Side-chain replacements in an antibody Fv against THEM4

The target was acyl-coenzyme A thioesterase THEM4: MKTLNKDYQSTFLQSVFDVTVHLNGDVLEADVTFHAKHEGPPGHAHGGSIATVLDEMMGTLAWASGHKAVAGRLSVDYRQPVPLEVPHRVTCRIDERRGRKVFISADLLGPEGQVRAQSEGIFFDLGEDFHALREKAEAARQDTA

The starting Fv, numbered sequentially along each chain, was: VH: QVQLQQSGPELVRPGASVKMSCKASGYTFTDYVMHWVKQRPGQALEWIGMILPTRDFSTLNQKFRGKATLNVDKSSNTAYMQLSSLTSEDSAVYYCARSGGSVGYWGQGTTLTVSS VL: DIQMTQSPASLSASVGETVTITCRASENIKNLLTWYQQKQGKSPQLLVYNVNNLAEGVPSRFSGSGSGTQFSLKINSLQPEDFGGYFCQHMWVYYTTFGGGTKLEVK

Modelled complex:
Amino acid sequence: MKTLNKDYQSTFLQSVFDVTVHLNGDVLEADVTFHAKHEGPPGHAHGGSIATVLDEMMGTLAWASGHKAVAGRLSVDYRQPVPLEVPHRVTCRIDERRGRKVFISADLLGPEGQVRAQSEGIFFDLGEDFHALREKAEAARQDTA
Amino acid sequence: QVQLQQSGPELVRPGASVKMSCKASGYTFTDYVMHWVKQRPGQALEWIGMILPTRDFSTLNQKFRGKATLNVDKSSNTAYMQLSSLTSEDSAVYYCARSGGSVGYWGQGTTLTVSS
Amino acid sequence: DIQMTQSPASLSASVGETVTITCRASENIKNLLTWYQQKQGKSPQLLVYNVNNLAEGVPSRFSGSGSGTQFSLKINSLQPEDFGGYFCQHMWVYYTTFGGGTKLEVK
Repeated sequence: MKTLNKDYQSTFLQSVFDVTVHLNGDVLEADVTFHAKHEGPPGHAHGGSIATVLDEMMGTLAWASGHKAVAGRLSVDYRQPVPLEVPHRVTCRIDERRGRKVFISADLLGPEGQVRAQSEGIFFDLGEDFHALREKAEAARQDTA
Repeated sequence: QVQLQQSGPELVRPGASVKMSCKASGYTFTDYVMHWVKQRPGQALEWIGMILPTRDFSTLNQKFRGKATLNVDKSSNTAYMQLSSLTSEDSAVYYCARSGGSVGYWGQGTTLTVSS
Repeated sequence: DIQMTQSPASLSASVGETVTITCRASENIKNLLTWYQQKQGKSPQLLVYNVNNLAEGVPSRFSGSGSGTQFSLKINSLQPEDFGGYFCQHMWVYYTTFGGGTKLEVK
């Protein structure tokens, strides 16, 4: 198992969450710990924090696998509460590629083997269209400066 | 009460395959991963892999890639392990386990004997 | 992968003696260290979890200690039922590794 280069991790993920990402073939795994700033229910991670980490990990796997993709759909099943300050693990894999669609699933696992949350996502590989999107965004920022 | 009930002993020929089972009760089967462990007579425990019951997804120890296949049947709360291309080195007791932190639930073991 | 080195591999002792078994992890595993007892022909039984917490029903003559990479299981005043196998285990969320085991035999 190999720690993933920071170039594959978003600035958003790195600045908000305590996450270390590992790539093992076509499976992405990550160590994650939620802290007080991620709290939802007392002593536990907010569902939005959980969803963000799962979405970011699935997106990271898509990019690390050569897909310049954006999320089209995210589904999260919250199965057990996630206590703060307790190390967790995300496992993430590509289930299927179908045209431009990349189907990805992820699981958040607790230290005693608990299945805390599960997600599925459909990611759309933009290919050449991603470059055009990035150019439009860069132009828009310069217009407002 | 958490219980892991494993299938009975197996006597098989080299080159064959075998499938053994681990039936879980006393907890929600899909809420926890399941581990498989090998122990040859008089030897240390050896981790084979784990399976995530909700997705039938598994991670294997590199040593067991191509040797072991892990599956589940959620409707019967049963985990399965298949071992292929059997040799005498595969003769061992095999355990399923749900363990970590303050919990240590193990099946009774399935003895596999591979004899020519 | 993390490797667990357990010592000694075998140990002879008399009833009433105090013995210590050690495990070394190849890297820092914090407090993620578990001890099991395994009697011959039986599945492992949980003794100590998270380094120093006794499992339910485990006698107080058992104690665990250590942190980081060095861990010990101590058995004070051995009883006849304490002879058998002992294993350490590192369990980190997604995989596990075992020490090589210690066979504790009556002298």

All structures and effects described here came from computation, and none was measured by experiment.

1. VH D31N with VH R55D was predicted to weaken binding greatly. VH D31 had formed a salt bridge with target R79, and VH R55 had formed salt bridges with target D107 and E120. The variant could not be placed reliably on the target. A carboxylate facing those acidic residues probably repelled them, although neither replacement was tested alone. The starting Fv remained the working design.

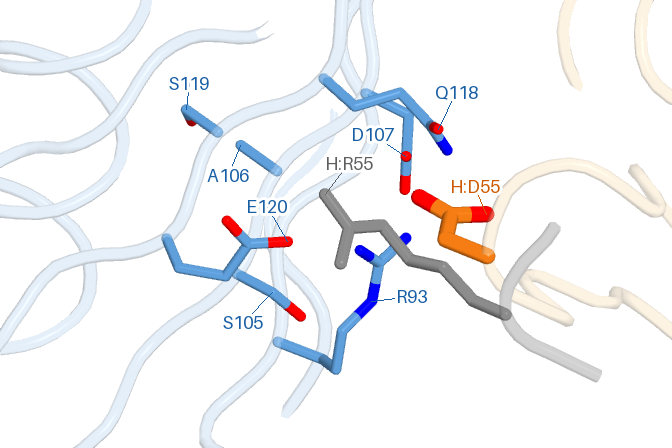
VH R55D is overlaid on the earlier pose near target D107 and E120, with the old side chain gray, the new one orange and target residues blue. Throughout, dashed lines are the polar contacts of just the one model drawn; some don't hold up in repeat predictions, and the text doesn't count them.

2. The variant carrying VH D31S, VH S99A and VL W92Y was a stronger predicted binder than the working design. In CDR-L3, tryptophan had rested against target P87, whereas tyrosine lay against target R89 and hydrogen-bonded to target D31 and the H88 backbone. VH S31 gave up the salt bridge but kept backbone bonds to target Q80 and V115, and VH A99 lost only a glancing contact with target E112. No single replacement could be credited, and all three were carried forward.

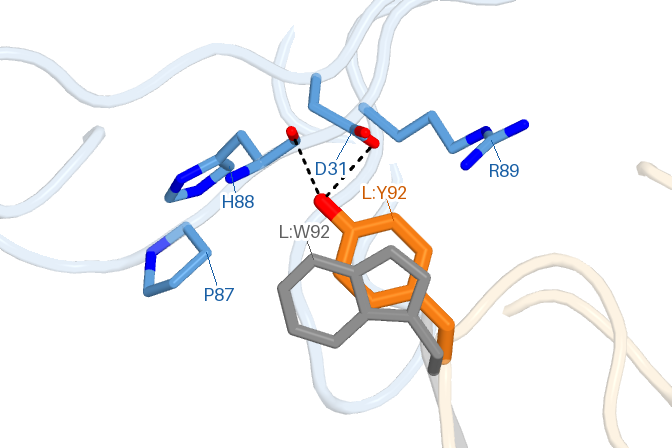
VL W92Y is shown with target D31, P87, H88 and R89.

3. Computed against the working design, VH F57L came out positive for binding. At this CDR-H2 position, phenylalanine had touched target V27 and R93, and leucine kept only R93. Elsewhere, VL Y94 gained a hydrogen bond to target E29 and contact with T91, while VH V33 and VL V93 lost some packing. The smaller side chain may have let the loops settle differently. Leucine joined the working design.

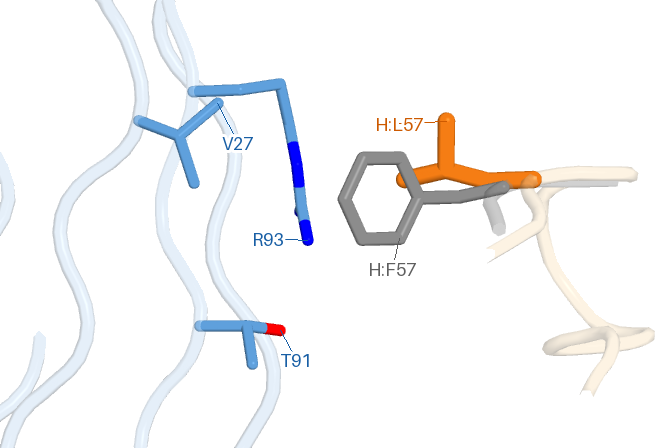
VH F57L is shown with target V27, T91 and R93.

4. As I read the prediction, VH G101D with VL Y92F was a loss for binding. In CDR-H3, glycine had only grazed target E112, and aspartate made a backbone hydrogen bond to it. VL F92 still lay against target P87, R89 and P111 but, lacking the hydroxyl, lost the bond to the H88 backbone. This variant alone could not separate the effects, and it was set aside.

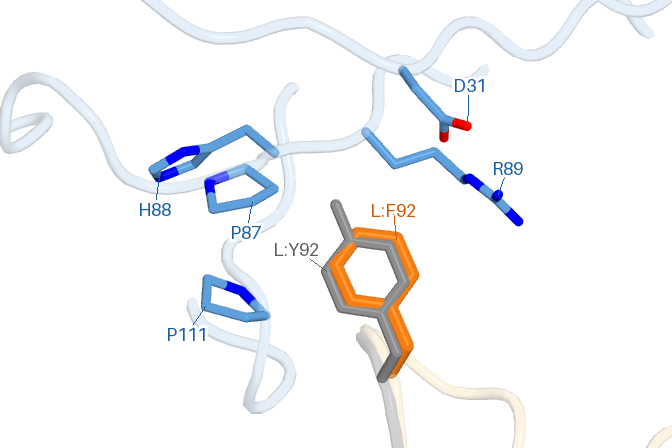
VL Y92F is shown with target P87, H88, R89 and P111.

5. VH G101D alone weakened predicted binding. In place of glycine's faint contact with target E112, aspartate packed against target P111 and bonded to it backbone to backbone. The added contacts did not explain the loss. An acid near target E112, or the removal of glycine's flexibility, may have been costly here and in the previous variant. Glycine stayed.

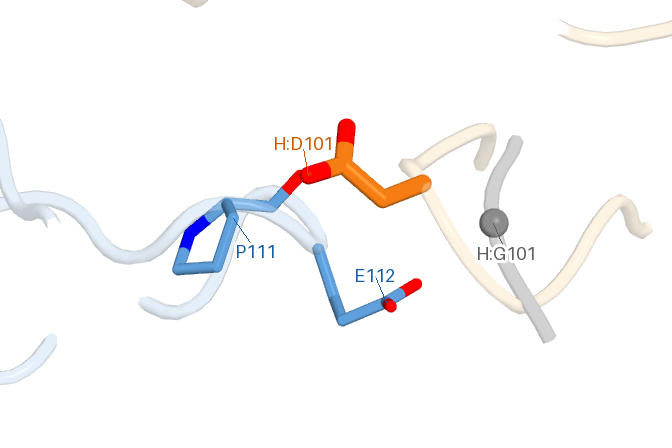
VH G101D is shown with target P111 and E112.

6. The variant with VH Y32N, VH V33Y and VL Y92I was a far weaker predicted binder than the working design. In CDR-H1, Y32 had leaned on target Q114, and V33 had sat against target G113 with a hydrogen bond between their backbones. No dependable model of the new complex emerged. Crowding at VH 33 or the loss of either aromatic ring could have been responsible, and nothing was kept.

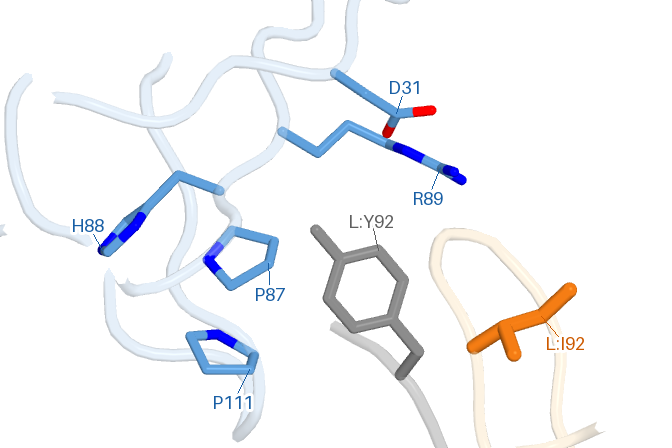
VL Y92I is overlaid on the earlier pose beside target P87, H88, R89 and P111.

7. For VH Y32N with VH V103I, the computed effect on binding was negative. The short asparagine only skimmed target Q114 and its neighbours, where tyrosine had packed. Isoleucine, like valine, scarcely reached target E112. New contacts elsewhere with target P111 and E112 came with the loss of one between VL Y94 and target L109. The missing ring seemed the likelier cause, and the working design stood.

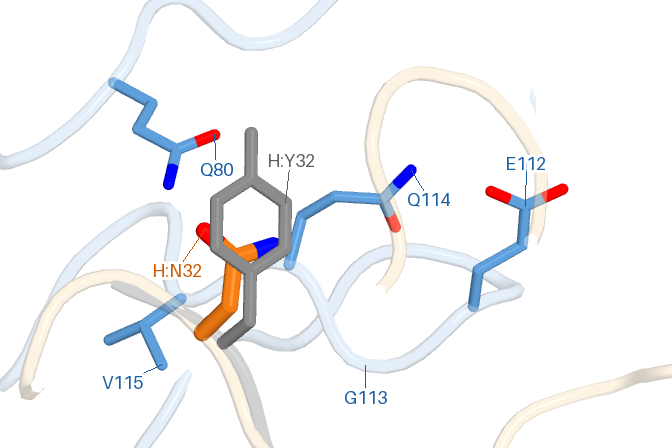
VH Y32N is shown with target Q80, G113, Q114 and V115.

8. I took VH Y32F with VH L52F to be a large loss for predicted binding. VH L52 had fitted against target D107 and V115, and VH Y32 against target Q114. The variant's placement was too uncertain to reveal new contacts. Because position 32 lost only a hydroxyl, extra bulk at 52 was a plausible but unproven cause. Both replacements were dropped.

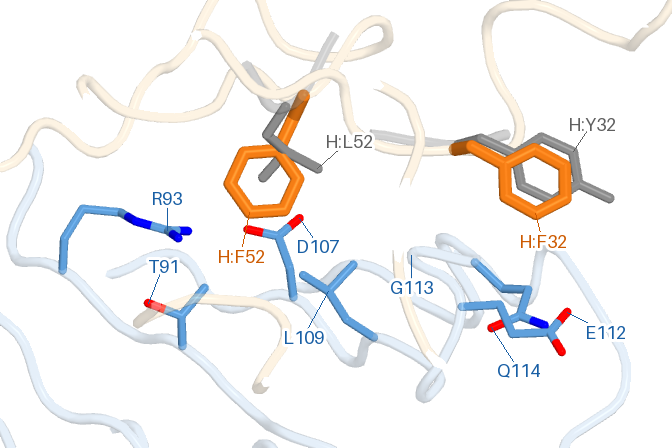
VH L52F and VH Y32F are shown with target D107, L109, G113 and Q114.

9. VH T30S with VH L57A was predicted to weaken binding. Serine hydrogen-bonded to target R79, which threonine had only brushed in the working design. Alanine, however, no longer reached target R93, and VL Y94 lost its bond to target E29. Added VH packing on target L109 apparently did not compensate, suggesting that position 57 needed more than a methyl group. Neither replacement was retained.

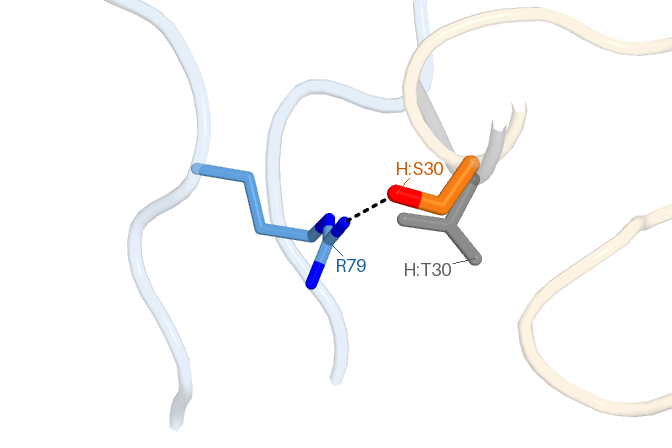
VH T30S is shown with target R79.

10. The variant with VL M91I, V93Q and Y94V was about level with the working design in predicted binding. Position 91 shifted from target E112 to P111. Glutamine at 93 hydrogen-bonded to target D31, giving up contacts with target R89, L109 and P111. Valine at 94 touched target R89 instead of E29, T91 and L109, while CDR-L1 picked up target P87. Gains and losses seemed to cancel, and the working design was unchanged.

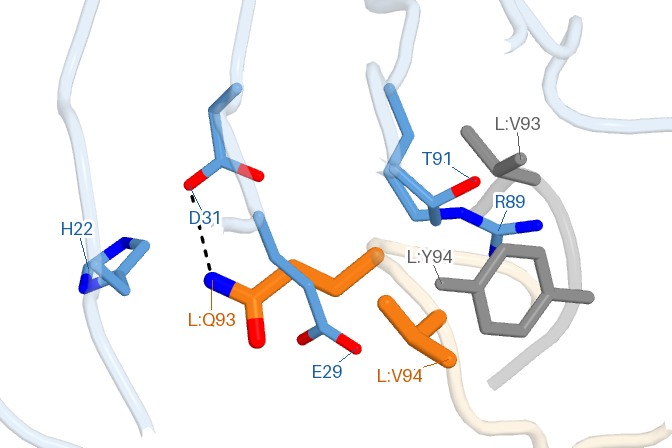
VL V93Q and Y94V are shown near target E29, D31 and R89, with the old binder overlaid on the new pose.

11. Set against the working design, VH Y32K had a negative computed effect on binding. Lysine preserved tyrosine's contact with target Q114, added one with G113 and formed a salt bridge with E112. These contacts did not account for the result. Perhaps desolvating and ordering a flexible, charged side chain cost more than the ion pair returned. Tyrosine stayed.

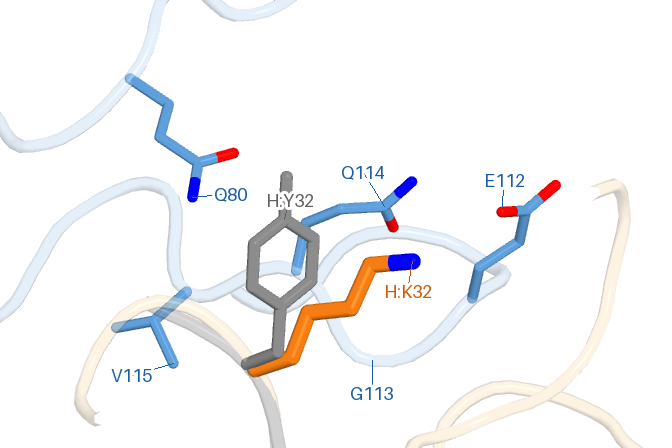
VH Y32K is shown with target E112, G113 and Q114.

12. In my reading, VH R55K with VH L57I was a heavy loss for modelled binding. Besides its salt bridges, arginine had hydrogen-bonded to the backbones of target A106 and S119, while leucine had lain against target R93. No trustworthy bound arrangement was found. Lysine kept the charge but probably could not reproduce the broad bonding network of a guanidinium group, though isoleucine's different branching may also have mattered. The variant was discarded.

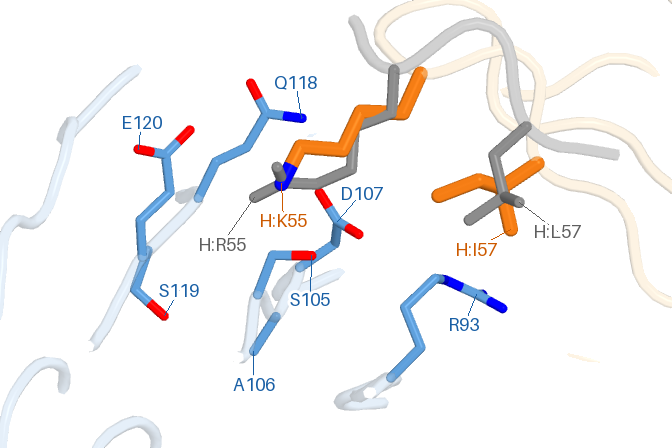
VH R55K and L57I are shown with target R93, A106, D107, S119 and E120.

13. VH S102R with VL Y92V and VL V93D weakened predicted binding. Arginine formed a salt bridge with target E112, where serine had hydrogen-bonded. However, valine at 92 lost the ring's packing, aspartate at 93 sat close to the like charges of target E29 and D31, and VL Y94 lost its hold on target E29 and T91. The CDR-L3 losses probably outweighed any benefit from the salt bridge. None of the replacements was kept.

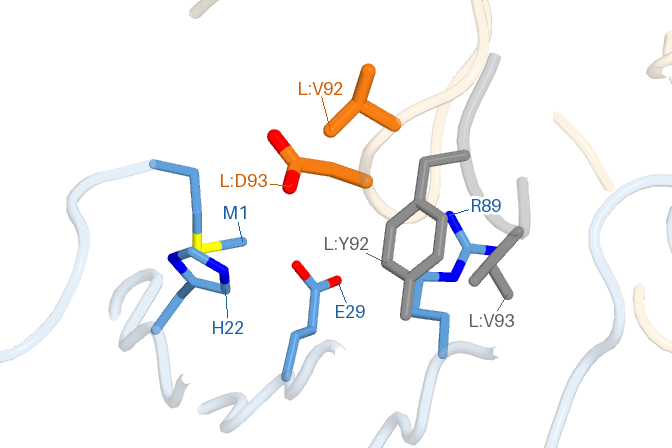
VL V93D and Y92V are shown near target H22, E29 and R89, with the old binder overlaid on the new pose.

14. The variant with VL Y92F and VL Y94N was a stronger predicted binder than the working design. Phenylalanine lost the hydrogen bond to the target H88 backbone but packed along P87, H88, R89 and P111. Asparagine gave up packing on target T91 and L109, kept the bond to E29 and added one to R89, suiting an amide that can both donate and accept. VH Y32 also gained contact with target G113. The replacements were not tested separately, and both were adopted.

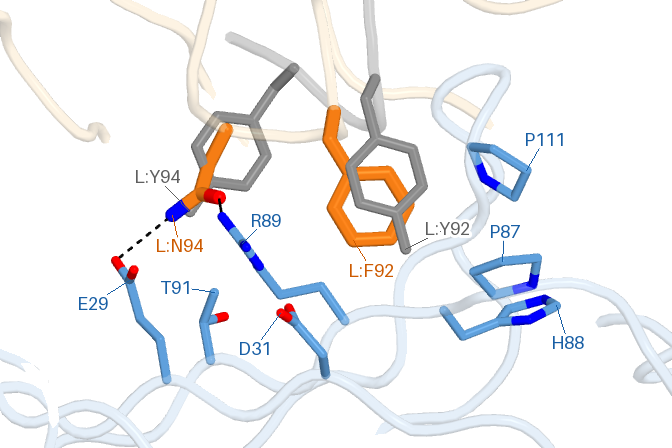
VL Y92F and Y94N are shown with target E29, P87, H88, R89 and P111.

This last variant was the best overall and was predicted to bind far better than the starting Fv. It carried VH D31S, F57L and S99A, with VL W92F and Y94N: VH: QVQLQQSGPELVRPGASVKMSCKASGYTFTSYVMHWVKQRPGQALEWIGMILPTRDLSTLNQKFRGKATLNVDKSSNTAYMQLSSLTSEDSAVYYCARAGGSVGYWGQGTTLTVSS VL: DIQMTQSPASLSASVGETVTITCRASENIKNLLTWYQQKQGKSPQLLVYNVNNLAEGVPSRFSGSGSGTQFSLKINSLQPEDFGGYFCQHMFVNYTTFGGGTKLEVK

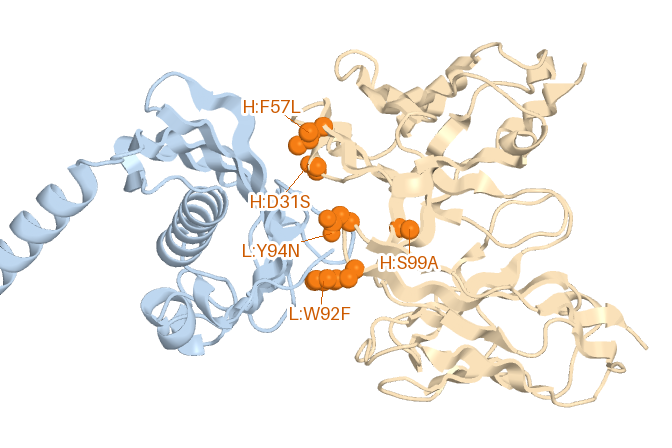
The final complex is shown with the target pale blue, the binder pale orange and side chains that differ from the start as orange spheres.

In VH, the predictions favored arginine at 55, engaging target D107, E120 and nearby backbone, with leucines at 52 and 57 for packing and T54 bonding to target Q118. CDR-H1 held target Q80, G113 and V115 through backbone bonds, so serine sufficed at 31, alongside tyrosine at 32 and a compact valine at 33. Near target E112, they favored keeping VH G101 and the hydrogen-bonding VH S102.

In VL, they favored a single aromatic ring at 92 against target P87 through R89, a small hydrophobic residue at 93 and an amide at 94 between target E29 and R89, although this loop tolerated another combination.

The changes to avoid were aspartate at VH 101 and lysine at VH 32, each unfavorable alone despite adding contacts. Combined replacements argued less directly against substituting VH R55, enlarging VH 33 or 52, trimming VH 57 to alanine, removing the ring at VL 92 or placing an acid at VL 93.